Designing an antibody Fv against a DM2 domain-containing protein

The target was a DM2 domain-containing protein from Mesangiospermae.

Target sequence: MLSSGSIKPAQKERKPKKEREASDESPRKGKRQKGSTGFLAPLQLSDALMKFIGTGETELPRSDVVKRIWDYIKENNLQDPADKRNIICDEKLKELFEVDYFTGFTVSKLLTAHFIKMK

Starting Fv, numbered sequentially along each chain: VH: EVQLVESGGGLVQPGGSLRLSCAASGFTSGSSAFHWVRQAPGKGLEWVASIRPRKGTTSYADSVKGRFTISADTSKNTAYLQMNSLRAEDTAVYYCARLQPVRDPVTGYLLLRVYWGQGTLVTVSS VL: DIQMTQSPSSLSASVGDRVTITCRASQSVGPFFAWYQQKPGKAPKLLIYSATTLDSGVPSRFSGSRSGTDFTLTISSLQPEDFATYYCQQHYGTPWTFGQGTKVEIK

Computed backbone of the complex, before any changes:
């Protein structure tokens, strides 16, 4: 939040959708189309993101990680109930994003540093 | 017990320098930013500067840019405000503040509470 | 910068009166908002954080509400110890900004 001023809701970004089963932490199965690039392509995770997820994966698609972040946010009551766009970081999420709070549309931006491009 | 303790205030001549400290204890995360807020005699509250101690990201009020430098020592859980080229209008009580997430015991939702120290007086006078 | 417009700047009221102080933010600040009480020679005392949550040890006659960018502090039955200056604050972004204060005087 001190840093939250640097994460102002200046533009709308795509919010994650809760289309995945909570128990399915693996890459896409069945009904989702596999992407070879972009939002659906598996990317190497940063150490901080691996620690946050805690299930052992070293690579995941952005779409899967975004869903897991939103599941975590909702399961832990991190949204302001009067305006669910505002997210307050608990200790675990603060260790990952290093801000005291953020707006929900910035999740993809905050995650960018946590995906390691493999060339 | 969450606590913030400011120190280092005193009397200094215009153009002089002073270094304030803010020692924190009892916070659940060391990554929360430190903020300095000041209050001149008979005036309202003015935010001065902030630092995220691990990232080192800083921000300053226009009134102090180029003269004040905020820093942090994560091993001591302490922030510092180096104040140079002091002016009479810098005379104020300087407070340290930090945010911490707390659970609403009734709803279970996470809230963000601001914690303050008791302040340290800086007087800039010939 | 987010402007916090607080009103009134001062008021006089009798013990037992209901007192209302308002603060308007120039943009949405969500729940990242607090109310403070300050008595002469003392540090500001947190009354309400997250816009509506009463801080521990603060009497229940104090309450906070939010509607959009409008925030209200209410003292339901003013007591002699409540005469002080009250400030609103946003911590949505830096710089943190404060209202100019409302001085409450007991008649």

Every structure and outcome here comes from prediction, and no affinity was measured.

Round 1 made the change VH Thr28Val in CDR-H1, where the threonine lay against target Glu91 and hydrogen-bonded to it. Predicted binding was essentially unaffected, so the starting design remained the parent, the best design so far. The binder shifted, and valine kept the contact without the bond, suggesting that the hydroxyl contributed little.

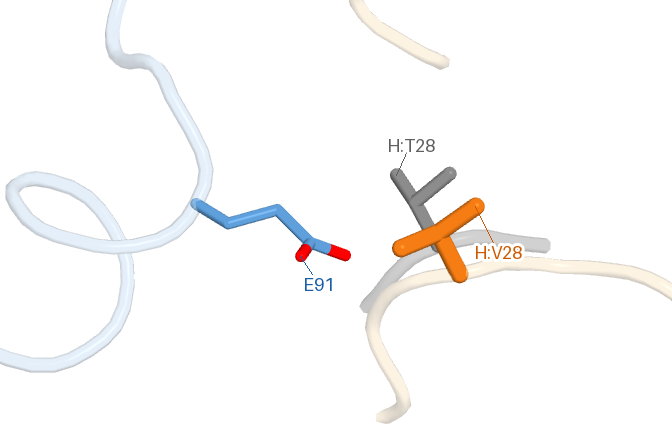
VH Thr28Val beside target Glu91, with the old side chain gray, the new one orange and target residues blue. Each close-up shows one of several predicted models, with close polar atoms joined by dashes; the text follows the consensus of the predictions, so the two can differ.

Round 2 combined VH Ser29Tyr and VH Lys55Ser, whose original residues rested against target Lys94 and Glu98, respectively. In comparison to the parent, the variant showed a loss of predicted affinity and was dropped. The tyrosine lay against target Glu91, which VH Thr28 released, and the serine hardly reached Glu98. Added bulk or the removal of a positive charge near a glutamate could have been responsible.

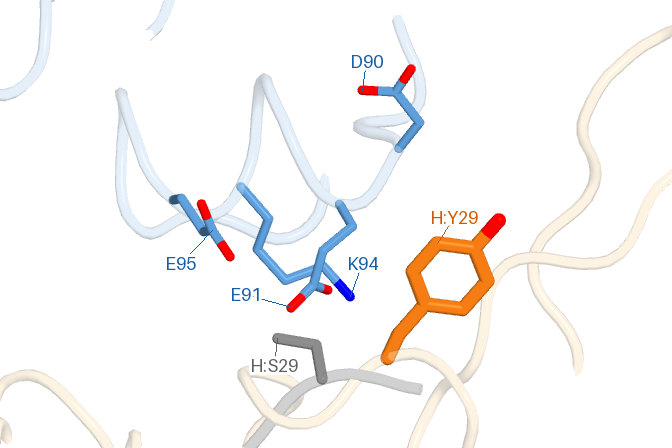
VH Ser29Tyr with target Asp90, Glu91, Lys94 and Glu95.

Round 3 tried VH Gly108Leu in CDR-H3, where glycine only grazed target Asn77. The prediction flagged it as probably indistinguishable from the parent, which stayed. Leucine was just as marginal a contact, so its hydrophobic surface apparently found little to bury.

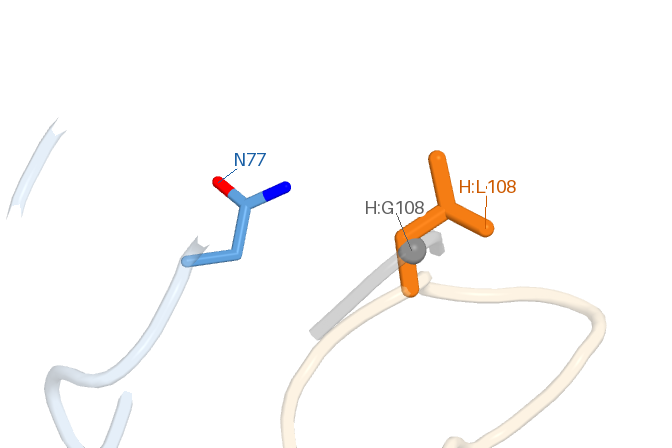
VH Gly108Leu beside target Asn77.

Round 4 paired VH Ser32Lys with VH Arg52Leu. The serine hydrogen-bonded to target Lys94, while the CDR-H2 arginine touched target Ser3 and Val99 and bonded to the backbone of Glu98. The substitutions were neutral for predicted affinity and were not kept. In a shifted pose, the lysine leaned on target Lys94 and the leucine met Ile7. New hydrogen bonds, from VH Ser29 to target Glu91 and from the VL His91 backbone to target Tyr101, may have offset those lost.

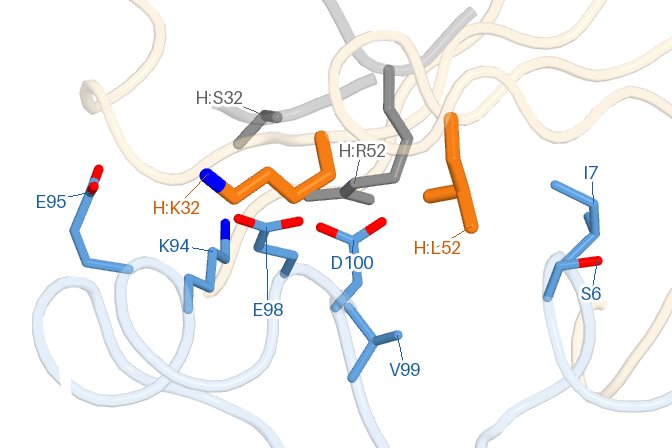
VH Arg52Leu and Ser32Lys with target Ile7, Lys94, Glu98 and nearby residues.

Round 5 introduced VH Pro101Asp and VH Leu111Glu in CDR-H3. The proline sat against target Lys94, and the leucine brushed target Ile88. Against the parent, the pair likely won on predicted binding, and it became the new parent. The aspartate formed a salt bridge with Lys94, while the glutamate stayed peripheral. VH Thr28 and Ser32 lost their hydrogen bonds to the target. The new charge pair was the plausible source of the gain, though this round could not separate the changes.

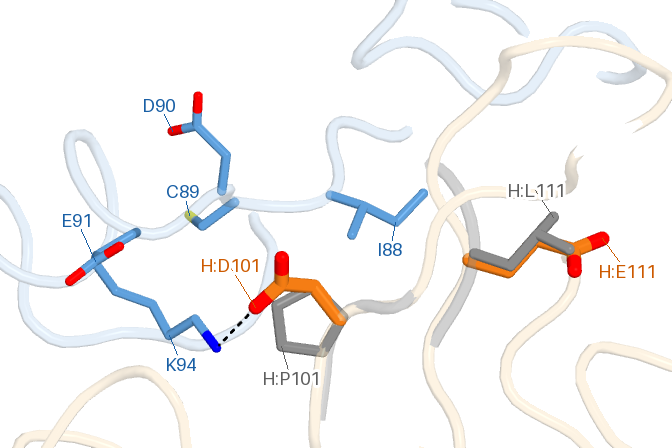
VH Pro101Asp and Leu111Glu with target Ile88, Cys89, Asp90, Glu91 and Lys94.

Round 6 tested VH Ser31Arg with VH Leu112Phe. The serine lightly touched target Lys94 and Glu95, and the leucine nestled against target Ile88, Asp100 and Tyr101. The variant was predicted to lose affinity and was set aside. Arginine made a salt bridge with target Glu98 and phenylalanine kept the leucine's partners, but the binder moved and VH Ser32 lost a hydrogen bond to target Asp100. Either larger side chain might have disturbed the fit.

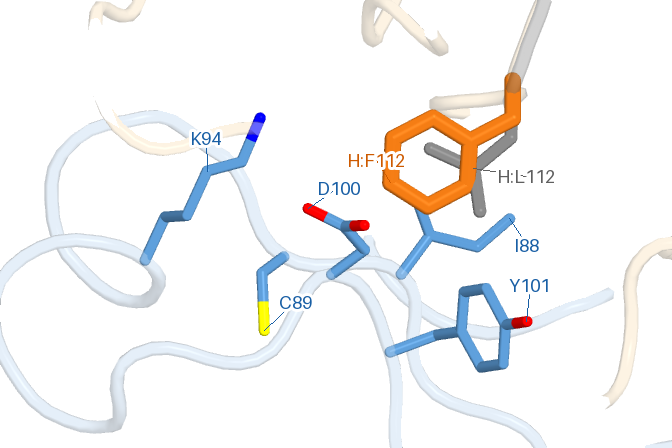
VH Leu112Phe with target Ile88, Cys89, Lys94, Asp100 and Tyr101.

Round 7 changed VL Thr94 in CDR-L3, which skimmed target Leu2, Ser3, Ser6 and Ile7. With Thr94Ala, modelled binding was about the same, and the parent stood. Alanine retained only a faint contact with Ser6, so these touches on the target's N-terminus seemed dispensable.

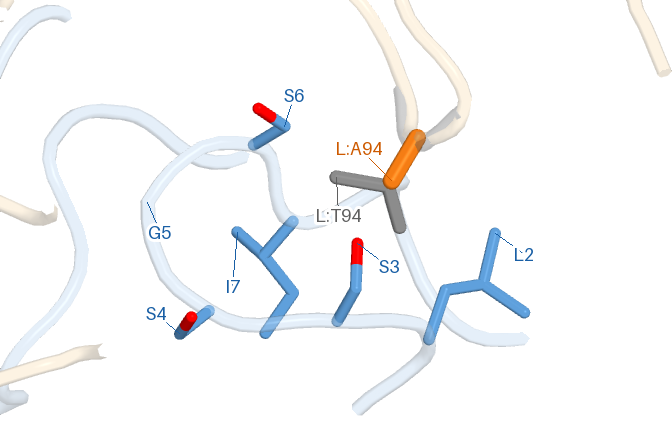
VL Thr94Ala beside target residues Leu2 through Ile7.

Round 8 combined VH Leu99Ile, at a residue lying against target Asp100, with VL Trp96Arg, at one lacking steady target contact. Compared with the parent, the variant showed a large loss of predicted affinity and was discarded. It could not be placed reliably on the target, so no contacts explained the result. Position 96 of VL often lies between the two variable domains, and a charge there may have unsettled their pairing, but the isoleucine could also have been responsible.

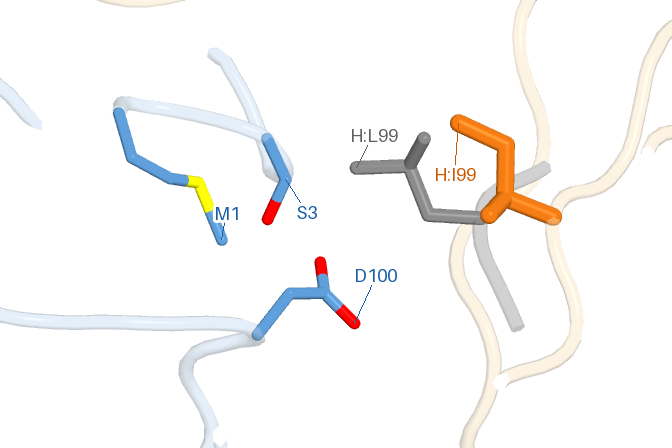
VH Leu99Ile, laid onto the parent's pose, with target Met1, Ser3 and Asp100.

Round 9 made VH Ala33Asn, where alanine sat at the edge of target Asp100. This was flagged in the prediction as probably tighter than the parent, and it was carried forward. Asparagine itself still scarcely touched Asp100. However, the binder resettled, VH Arg52 and Arg54 formed salt bridges with target Glu98, and VH Ser32 regained its bond to target Lys94. Despite some lost packing, the change seemed to help indirectly through its neighbours.

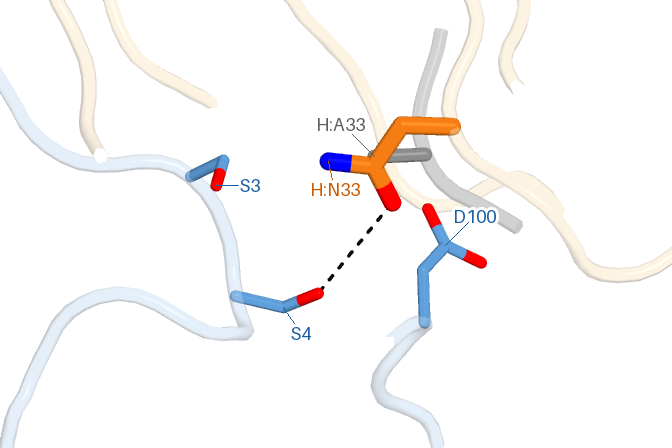
VH Ala33Asn with target Ser3, Ser4 and Asp100.

Round 10 joined VH Gly108Val to VL Thr94Glu. The glycine grazed target Asn77, and the threonine now had no consistent partner. The substitutions sharply reduced predicted affinity and were dropped. No dependable complex emerged to show why. These positions had tolerated leucine and alanine, respectively, so valine's branching near the backbone and glutamate's charge were both possible causes.

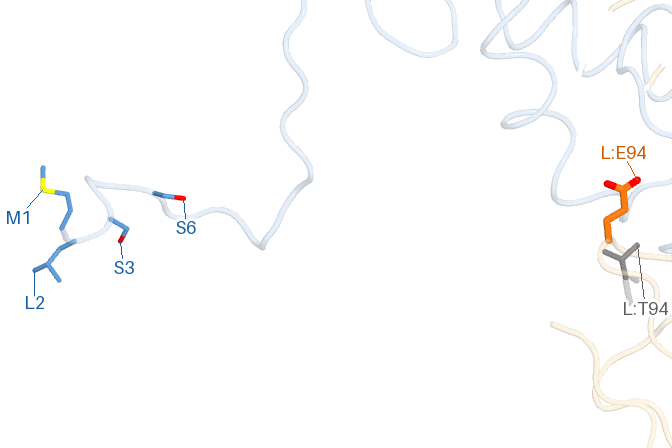
VL Thr94Glu with target Met1, Leu2, Ser3 and Ser6.

Round 11 tried VH Leu112Phe alone, with the leucine now resting on target Ile88 and Tyr101. Against the parent, it lost heavily on predicted binding and was not kept. The ring also reached target Lys94 and Asp100, but the binder was displaced and VL Pro31 parted from target Asn86. Phenylalanine was probably too bulky here despite touching more, which may also account for round 6.

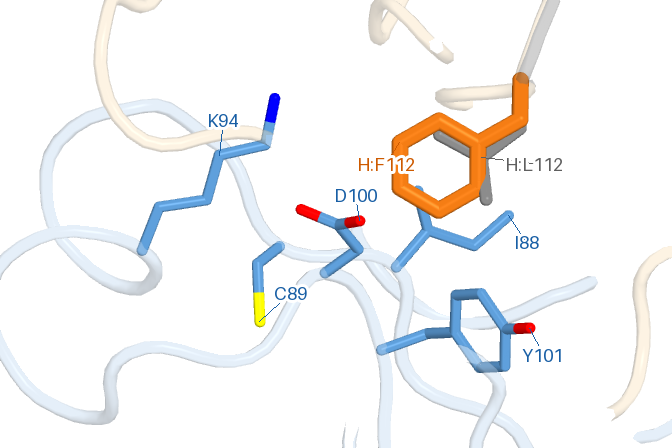
VH Leu112Phe, with the parent laid onto the new pose, among target Ile88, Lys94, Asp100 and Tyr101.

Round 12 made VH Asp101Ile. The aspartate formed a salt bridge with target Lys94 but also lay near the like charge of Glu91. The variant was expected to lose much affinity, and the parent was retained. Isoleucine contacted target Asp90, Glu91 and Lys94 but could pair with none of their charges. As the binder moved, the arginine bridges to target Glu98 broke, as did the backbone bond between VH Leu110 and target Asn77. The aspartate's bridge apparently outweighed any repulsion and helped anchor the interface.

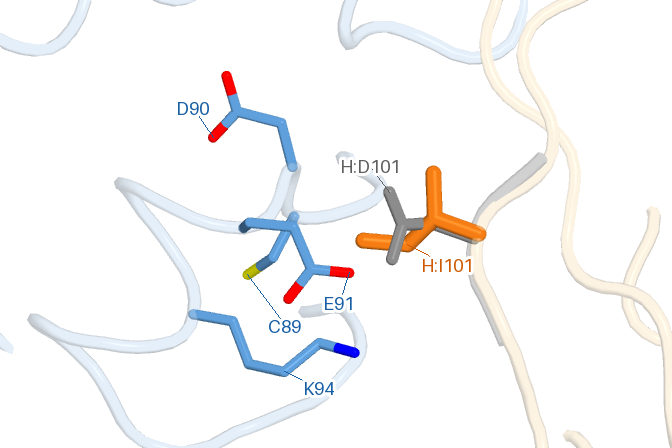
VH Asp101Ile, with the parent laid onto the new pose, beside target Asp90, Glu91 and Lys94.

Round 13 tested VH Gly108Asp, at the glycine bordering target Asn77. Predicted binding was effectively unchanged, so the parent stayed. In an adjusted pose, the aspartate hydrogen-bonded to Asn77. An exposed bond like this may do little more than replace bonds to water.

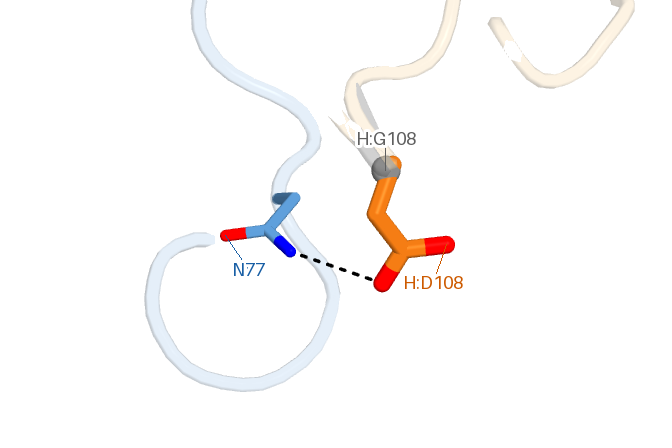
VH Gly108Asp beside target Asn77.

Round 14 combined VH Gly108Asp, again next to target Asn77, with VH Ser31Val, whose serine lightly touched target Lys94 and Glu98. In comparison to the parent, this variant gained predicted affinity and replaced it. Valine lay against Lys94 and Glu98, probably along their nonpolar stems, and position 108 bonded to Asn77 through both backbone and side chain. The binder shifted so that VH Ser29 and Arg54 engaged target Glu95, while VH Lys55 took over the bridge to target Glu98 from VH Arg52. Since the aspartate alone had been neutral, valine seemed to supply the gain, by itself or in cooperation with it.

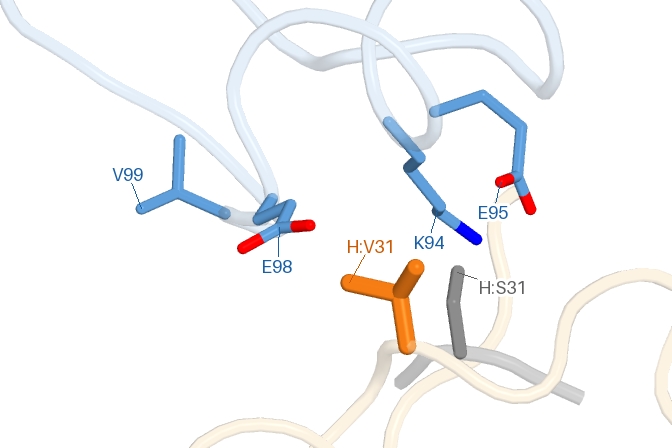
VH Ser31Val with target Lys94, Glu95, Glu98 and Val99.

Round 15 introduced VL Gly30Arg and VL Pro31Lys in CDR-L1. The glycine skirted target Asp80 and Asn86, and the proline sat against both. The prediction flagged the pair as probably far looser than the parent, and it was discarded. No trustworthy binding arrangement was found. Positive charges might seem to suit Asp80, but replacing both glycine and proline may have distorted the loop.

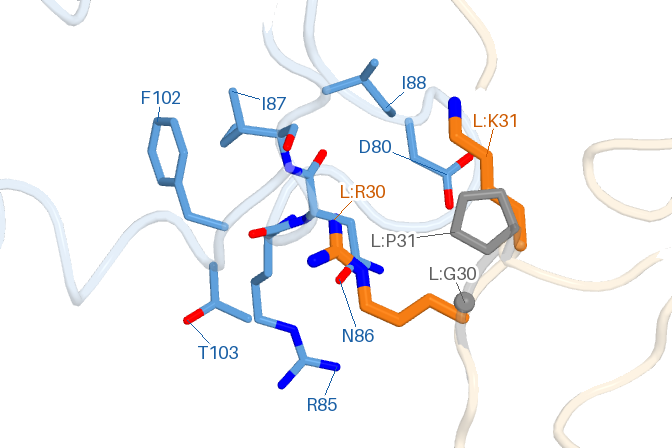
VL Gly30Arg and Pro31Lys, laid onto the parent's pose, with target Asp80, Asn86 and nearby residues.

The best design was therefore that of round 14, carrying VH Ser31Val, Ala33Asn, Pro101Asp, Gly108Asp and Leu111Glu. Its predicted binding was far better than that of the start, and its interface was modelled with confidence.

Final Fv: VH: EVQLVESGGGLVQPGGSLRLSCAASGFTSGVSNFHWVRQAPGKGLEWVASIRPRKGTTSYADSVKGRFTISADTSKNTAYLQMNSLRAEDTAVYYCARLQDVRDPVTDYLELRVYWGQGTLVTVSS VL: DIQMTQSPSSLSASVGDRVTITCRASQSVGPFFAWYQQKPGKAPKLLIYSATTLDSGVPSRFSGSRSGTDFTLTISSLQPEDFATYYCQQHYGTPWTFGQGTKVEIK

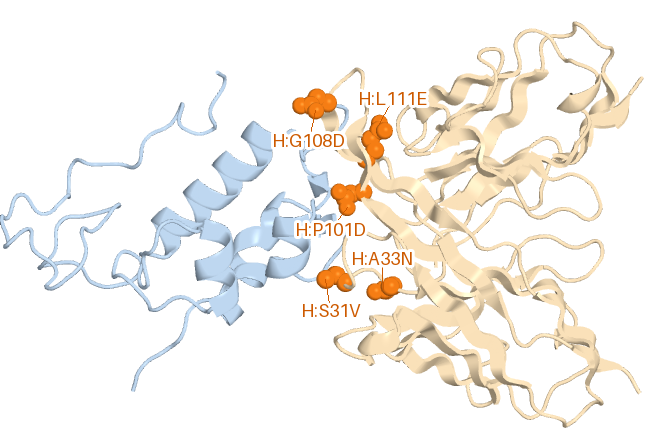
The final complex, with the target pale blue, the binder pale orange and side chains differing from the start as orange spheres.

For this target, the predictions favored matching the charges around Lys94, Glu95 and Glu98. That meant aspartate at VH 101 for the lysine, basic VH Arg54 and Lys55 for the glutamates, a compact valine at VH 31, and asparagine at VH 33 in apparent support. Around target Ile88 and Tyr101, they favored leucine at VH 112, alongside VH Leu110, VL Phe32 and VL Tyr92. Target Asn77 took hydrogen bonds from VH Asp108 and the VH Leu110 backbone, and target Asp80 paired with VL Arg66. VH Leu110 and those three VL residues were never varied, so their importance rested on modelled contacts alone.

The predictions argued most clearly against phenylalanine at VH 112 and isoleucine at VH 101. They also advised caution with new charges at VL 30, 31, 94 and 96, although those were tried only in paired changes. Overall, they favored complementary charge and side chains sized to fit over simply adding contacts.